The binder covers a surface where a loop, neighbouring helices and the edge of a strand meet on the target, an acetyltransferase (N-acetylglutamate synthase) from Cyanophyceae. All structures and binding effects described here come from computation, not from laboratory tests.

Target sequence: MLLSKFSPSPAFSHPLKICLGFSQGTIPSPTEVQQVQALFEQGTFWAQGRDLAGLTQAILASDVVVTAWNGAKLIGMARALSDRVYRATVWDVVVLPQYRGQGLGKQLVQTLLETPELKRVERIYLMTTHHQAFYERFGFQTNSTTTMVLIQSTKLSH

Starting sequence of the 80-residue minibinder: SSSMVASLSYAVRRKLVRRLRDALAEYRRRHAGRRSSRARSIFDELRRLVRRAYESGNYDEAVIERMLELLYELQAEEAQ

Predicted complex (target, then binder):
Amino acid sequence: MLLSKFSPSPAFSHPLKICLGFSQGTIPSPTEVQQVQALFEQGTFWAQGRDLAGLTQAILASDVVVTAWNGAKLIGMARALSDRVYRATVWDVVVLPQYRGQGLGKQLVQTLLETPELKRVERIYLMTTHHQAFYERFGFQTNSTTTMVLIQSTKLSH
Amino acid sequence: SSSMVASLSYAVRRKLVRRLRDALAEYRRRHAGRRSSRARSIFDELRRLVRRAYESGNYDEAVIERMLELLYELQAEEAQ
């Protein structure tokens, strides 16, 4: 018997499926937007409290959305904005905690980067607090001195 | 559902109608000659609404909500 290589994991009880967009195309169903909301609540510290309308706006404004599924359950996502020529940004790379460490993040990012929207873009940017080494595997380099942020719409957190 | 469309910007509503047009074109290719009477009725109404929005440039929120309802009904009908 082959130990560990093919041990079933609760995290992959169904075949992993990667979609460009969602299950039926680039327009999410209401249930799928609810799953995106749950994904951000469970899988991020920085994207709490995003409502369905705001998430729908962000999804539909994105030039590429990639989703990952275990059966009917959304378990990961990534999205990008791109001018297709010079500049793109990658946003919201999220994997549910119980599915981390199994290459899903790599598959999401690789799928994004190979799309027509990103594959010939001169520079692709993202922001990460803790995952620099992960992104370096795709050829990203730390850019420590050029980022500026304006924080505008602030909800009181107290 | 109205919660998905609430507060969408005009530009995003335009993008959504374009995606609906593309979804209808894909649906027609995949289901040519294999549509129930109900699916055909839903498809025709959705196509009419999408065409009218595209021709008028009017992306009113209520009309877009109706388009999405029809899309989801069409998808549910074909899942049976």

The site spans target residues Q24 to V33 and A53 to D63. Substitutions are always in the binder, and each round is compared with the parent sequence, the best design so far.

Round 1. How does the M4I, L8I, L16I variant compare with the parent sequence in affinity?

Prediction: It falls far short, with no reliable binding arrangement. In the parent, loop residues M4 and L8 cover target P28 to P30, V33, T56 and Q57, while L16 in helix 1 meets target I27 and L60. Isoleucine keeps the hydrophobicity, so shape may be the problem.

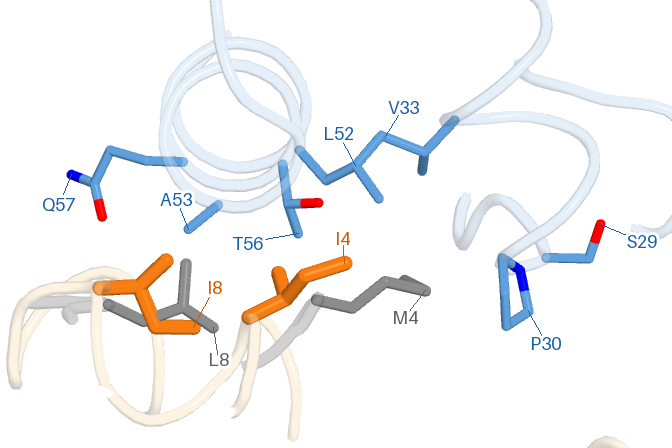
M4I and L8I laid onto the parent's pose near target P30, T56 and Q57, with old side chains gray, new ones orange and target residues blue. Only one of the repeated predictions is pictured each time, with dashes for its possible hydrogen bonds; a bond that most other predictions lack is treated as absent in the text.

Round 2. After V12P, L16I and R19H, does the binder bind more or less avidly?

Prediction: Far less avidly, it seems, and its placement becomes uncertain. Proline may disrupt helix 1 where V12 rests against target Q57, L60 and A61. Histidine probably cannot match R19's hydrogen bonds to the backbone of target T26, L60 and S62.

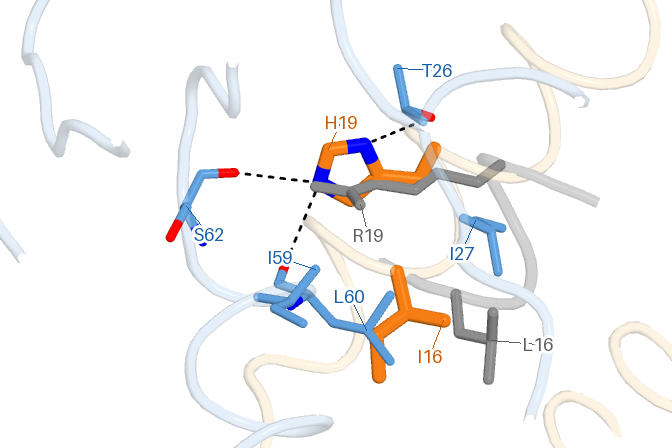
R19H and L16I near target T26, I27, L60 and S62.

Round 3. With S1N, S3I, V12N and Q75N, does the binder become less sticky?

Prediction: Yes, much less, with no dependable pose. Binder S1 and S3 contribute little contact, so likelier causes are a polar asparagine in V12's largely nonpolar seat, or a shorter reach from position 75 in helix 3 to target Q24.

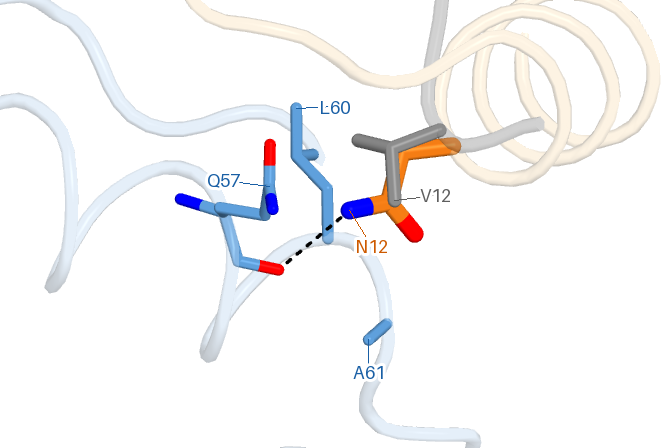
V12N beside target Q57, L60 and A61.

Round 4. Do S3D, L8E and L71I compromise binding?

Prediction: Yes, severely; no convincing complex forms. Glutamate puts a charge where L8 lay against target T56 and Q57, and isoleucine reshapes L71's contact with target I27. Either could be costly.

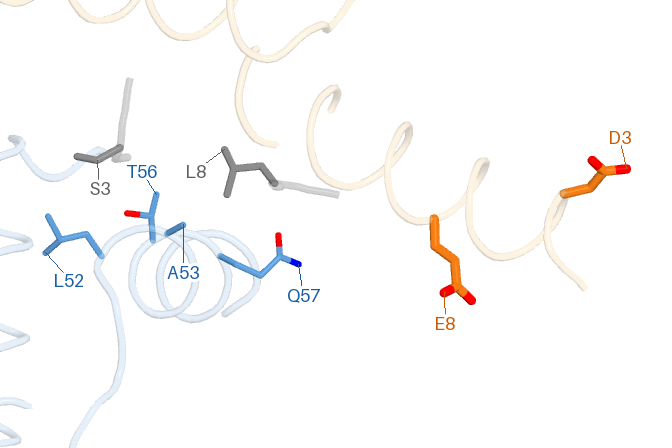
L8E and S3D laid onto the parent's pose near target A53, T56 and Q57.

Round 5. Do M4R, L8S and L16H tighten or loosen the modelled complex?

Prediction: They loosen it greatly, leaving the binder's position unresolved. Each replaces a hydrophobic interface side chain with a polar or charged one, probably weakening the cover over target P30, T56 and L60.

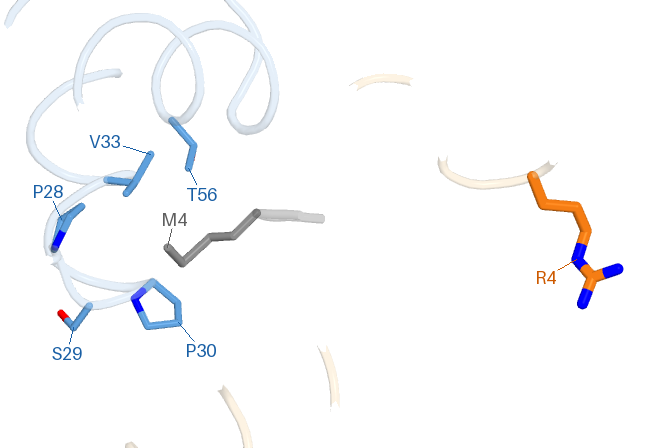
M4R laid onto the parent's pose near target P28, P30, V33 and T56.

Round 6. What happens to affinity when V12Q, R19V, L71W and Y72N are introduced?

Prediction: Affinity falls sharply, and no trustworthy pose remains. Valine cannot make R19's side-chain hydrogen bonds, and asparagine lacks the ring that Y72 lays against target S29 and P30. The individual costs cannot be separated.

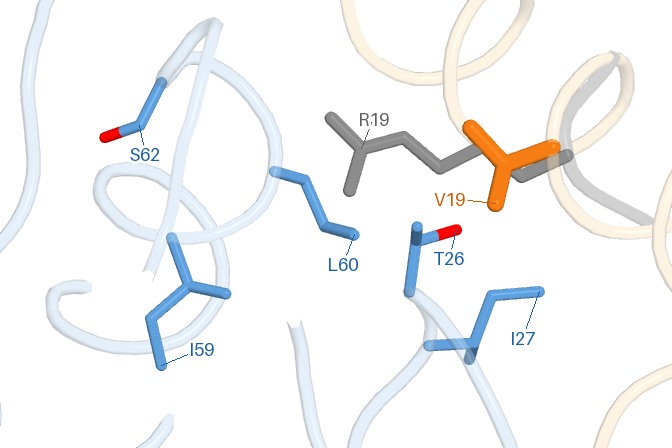
R19V laid onto the parent's pose near target T26, I27, L60 and S62.

Round 7. How does the S9T, Q75R variant compare with the parent sequence?

Prediction: It far outperforms it, and both substitutions carry forward. T9 keeps serine's hydrogen bonds to target Q57 and adds packing, plausibly through its methyl group. The longer R75 still lies against target Q24 and now donates hydrogen bonds to the backbone of Q24 and I27. Either or both may account for the gain.

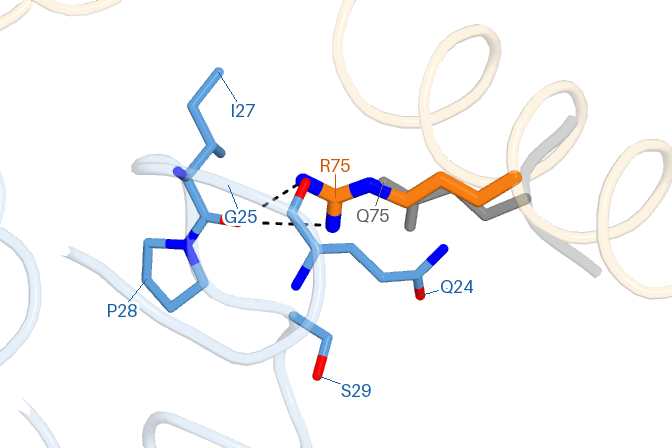
Q75R beside target Q24, G25 and I27.

Round 8. After M4P, R19M, Y72K and R75M, does the binder bind more or less avidly?

Prediction: Much less avidly, apparently, with no settled placement. Methionine cannot donate the hydrogen bonds either arginine made to the target backbone, while proline and lysine may fit poorly where M4 and Y72 met target P30.

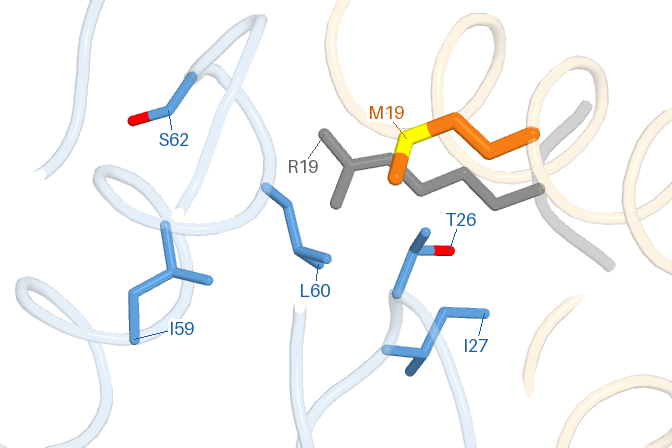
R19M near target T26, I27, L60 and S62.

Round 9. With S7G, R19K, A23E and E65A, does the binder become less sticky?

Prediction: No, it becomes stickier, and this set carries forward. K19 gives up arginine's hydrogen bonds but still lies across target I27 and L60, and binder K15 gains packing against target A61. E23 only brushes the target loop, G7 grazes target Q57, and A65 makes no lasting contact. R75 also loses its hydrogen bond to target Q24, so the contacts do not readily explain the gain.

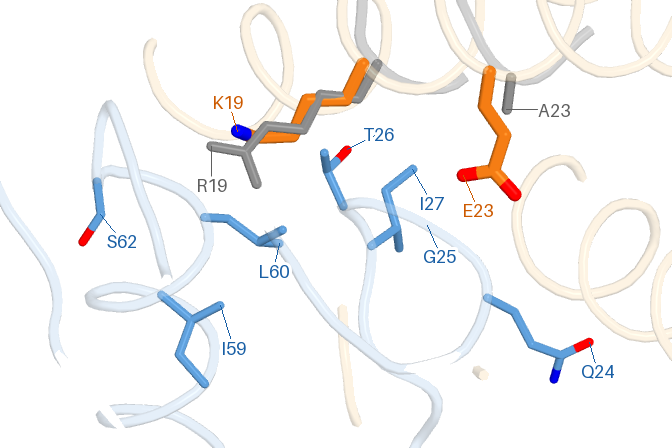
R19K and A23E near target Q24 to I27 and L60.

Round 10. Do K19A and Y72R compromise binding?

Prediction: Yes, heavily. The small A19 keeps target I27 but loses L60. R72 makes no lasting contact, forfeiting tyrosine's hydrogen bond to the target P28 backbone and its packing against S29 and P30. A new hydrogen bond from binder K15 to target S62 evidently cannot compensate.

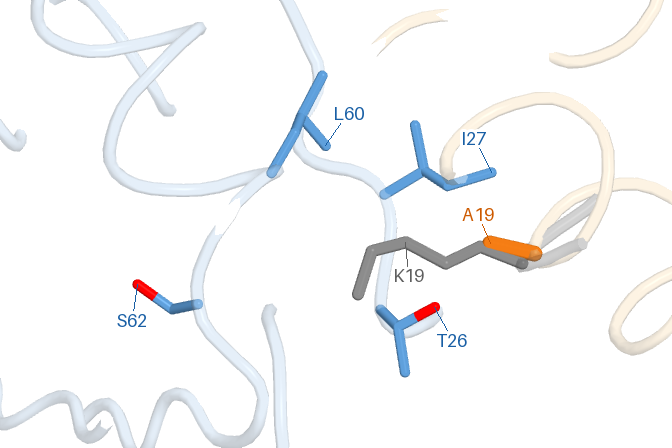
K19A near target I27 and L60.

Round 11. Do V12M and L20M tighten or loosen the modelled complex?

Prediction: They loosen it. M20 still meets target I27, but M12 loses target Q57. Binder L8 also loses target T56 and L60, and T9 its backbone hydrogen bond to Q57, suggesting that the longer side chain at 12 displaces the neighbouring loop.

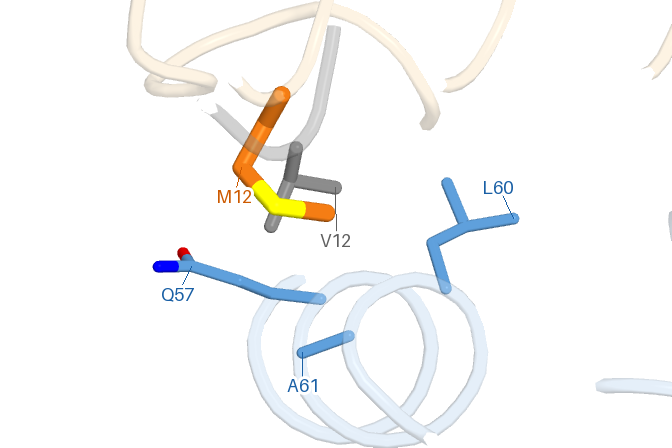
V12M beside target Q57, L60 and A61.

Round 12. What happens to affinity when K15H and L71A are introduced?

Prediction: Affinity falls steeply. K15 formed a salt bridge with target D63, hydrogen-bonded to the A61 backbone and rested against A61; the shorter, mostly neutral histidine only grazes target L60 and S62. A71 no longer reaches target I27, and binder M4 slips off target T56.

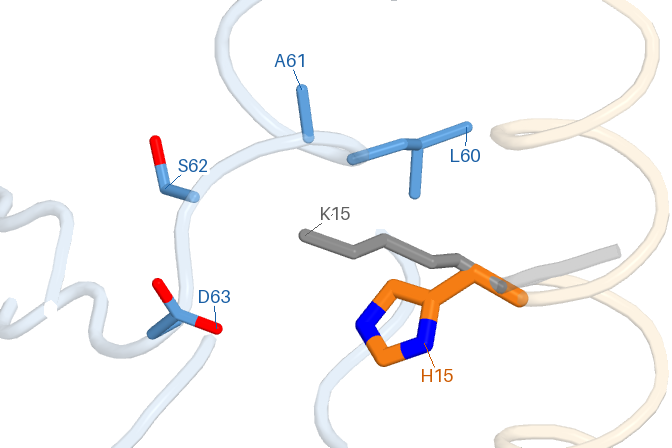
K15H near target A61, S62 and D63.

Round 13. How does the M4W, R75H variant compare with the parent sequence?

Prediction: It falls far short. W4 keeps target P30 and T56 but loses P28, perhaps because a rigid ring adapts less well than methionine. H75 stays against target Q24 but lacks arginine's hydrogen bond to the I27 backbone.

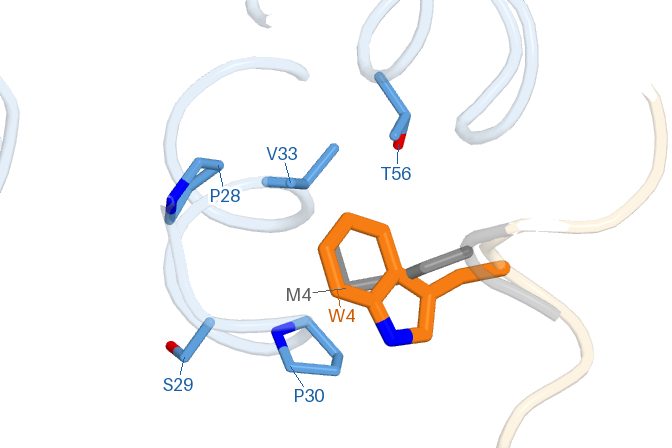
M4W near target P28, P30 and T56.

Round 14. After K19E and E23P, does the binder bind more or less avidly?

Prediction: Less avidly, it seems. E19 abandons target I27 and L60 and only skims T26, while P23 loses its light contact and may strain helix 1. Binder K15 trades target A61 and D63 for backbone hydrogen bonds to L60 and S62, and R75 regains its bond to target Q24, without making up the loss.

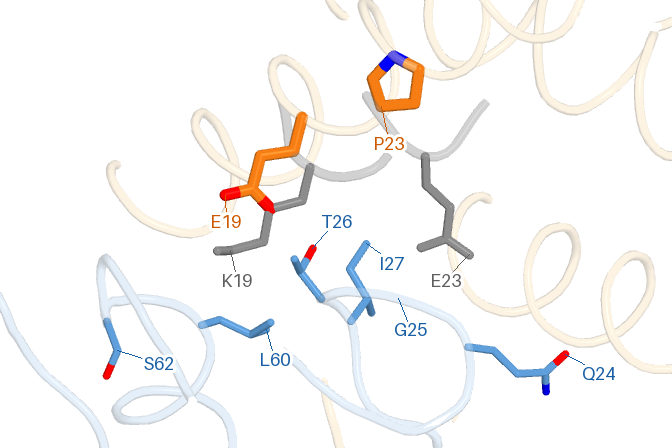
K19E and E23P near target T26, I27 and L60.

Round 15. With L16V, Y27K and D60S, does the binder become less sticky?

Prediction: No, it becomes stickier, and these substitutions carry forward. V16 retains leucine's contact with target L60, and binder L68 now meets target I27, perhaps because the smaller valine lets the helices settle. Binder positions 27 and 60 make no lasting target contact before or after, so any contribution is probably indirect.

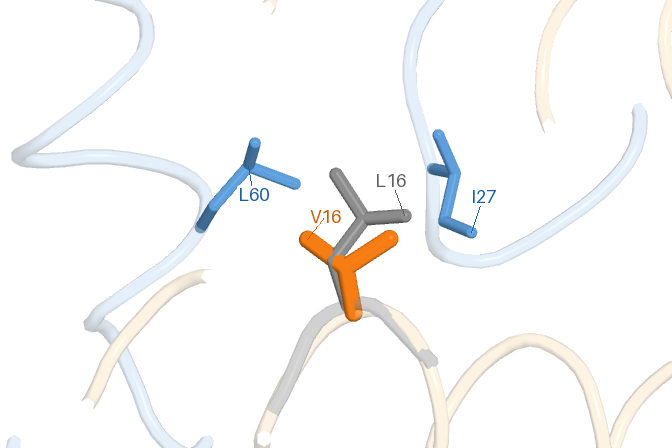
L16V near target I27 and L60.

Round 16. Do K19E, L71F and R75E compromise binding?

Prediction: Yes, drastically, leaving no credible pose. The glutamates reverse the charges at 19 and 75, and E75 cannot donate R75's hydrogen bond to the target I27 backbone. Phenylalanine may also crowd I27 where L71 sat.

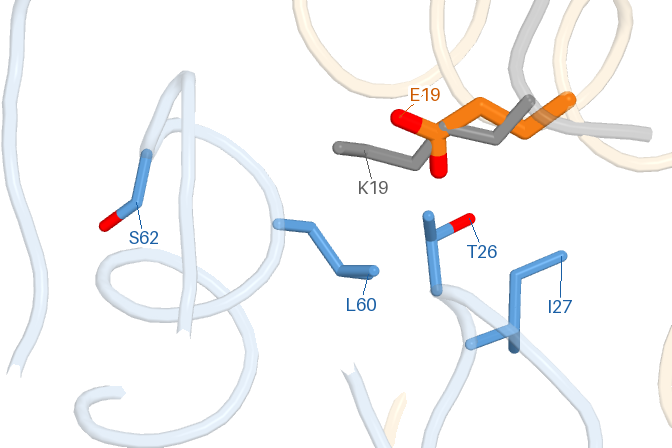
K19E near target T26, I27 and L60.

Round 17. Do E61R, Y72F and R75Y tighten or loosen the modelled complex?

Prediction: They loosen it. F72 lies along target I27 to P30 but lacks the hydroxyl that bonded to the P28 backbone. Y75 hydrogen-bonds to target Q24 through its own backbone but loses the bond to I27. Binder R61 stays clear of the target, and new hydrogen bonds from binder E23 to target T26 apparently do not offset the losses.

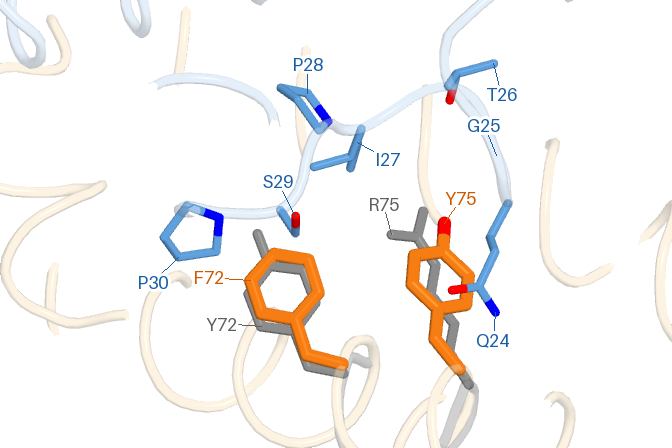
Y72F and R75Y along target Q24 to P30.

The best design comes from round 15. It has a confidently modelled interface and is predicted to bind far better than the start, carrying S7G, S9T, L16V, R19K, A23E, Y27K, D60S, E65A and Q75R.

Final sequence: SSSMVAGLTYAVRRKVVRKLRDELAEKRRRHAGRRSSRARSIFDELRRLVRRAYESGNYSEAVIARMLELLYELRAEEAQ

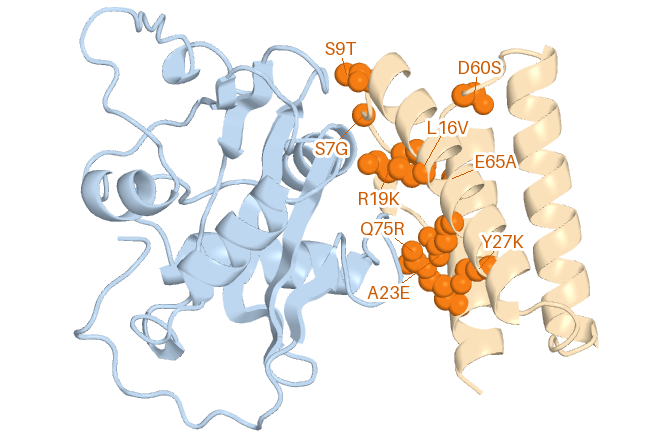
The final complex, with the target pale blue, the binder pale orange and side chains that differ from the start as orange spheres.

The predictions favor hydrophobic cover over target I27 and L60, supplied by binder L8, V12, V16, L20, L68, L71 and the long side chain of K19, with flexible M4 across target P28, P30 and T56. Around this they favor well-placed polar groups: T9 at target Q57, K15 at target A61 and D63, and the Y72 hydroxyl and R75 side chain at the backbone of target P28 and I27.

They disfavor polar replacements at binder positions 4, 8 and 12, extra bulk at 4 and 12, prolines in helix 1, alanine at 19 or 71, glutamate at 19 or 75, and loss of the tyrosine at 72. Every round combines substitutions, so these preferences remain inferences about individual positions.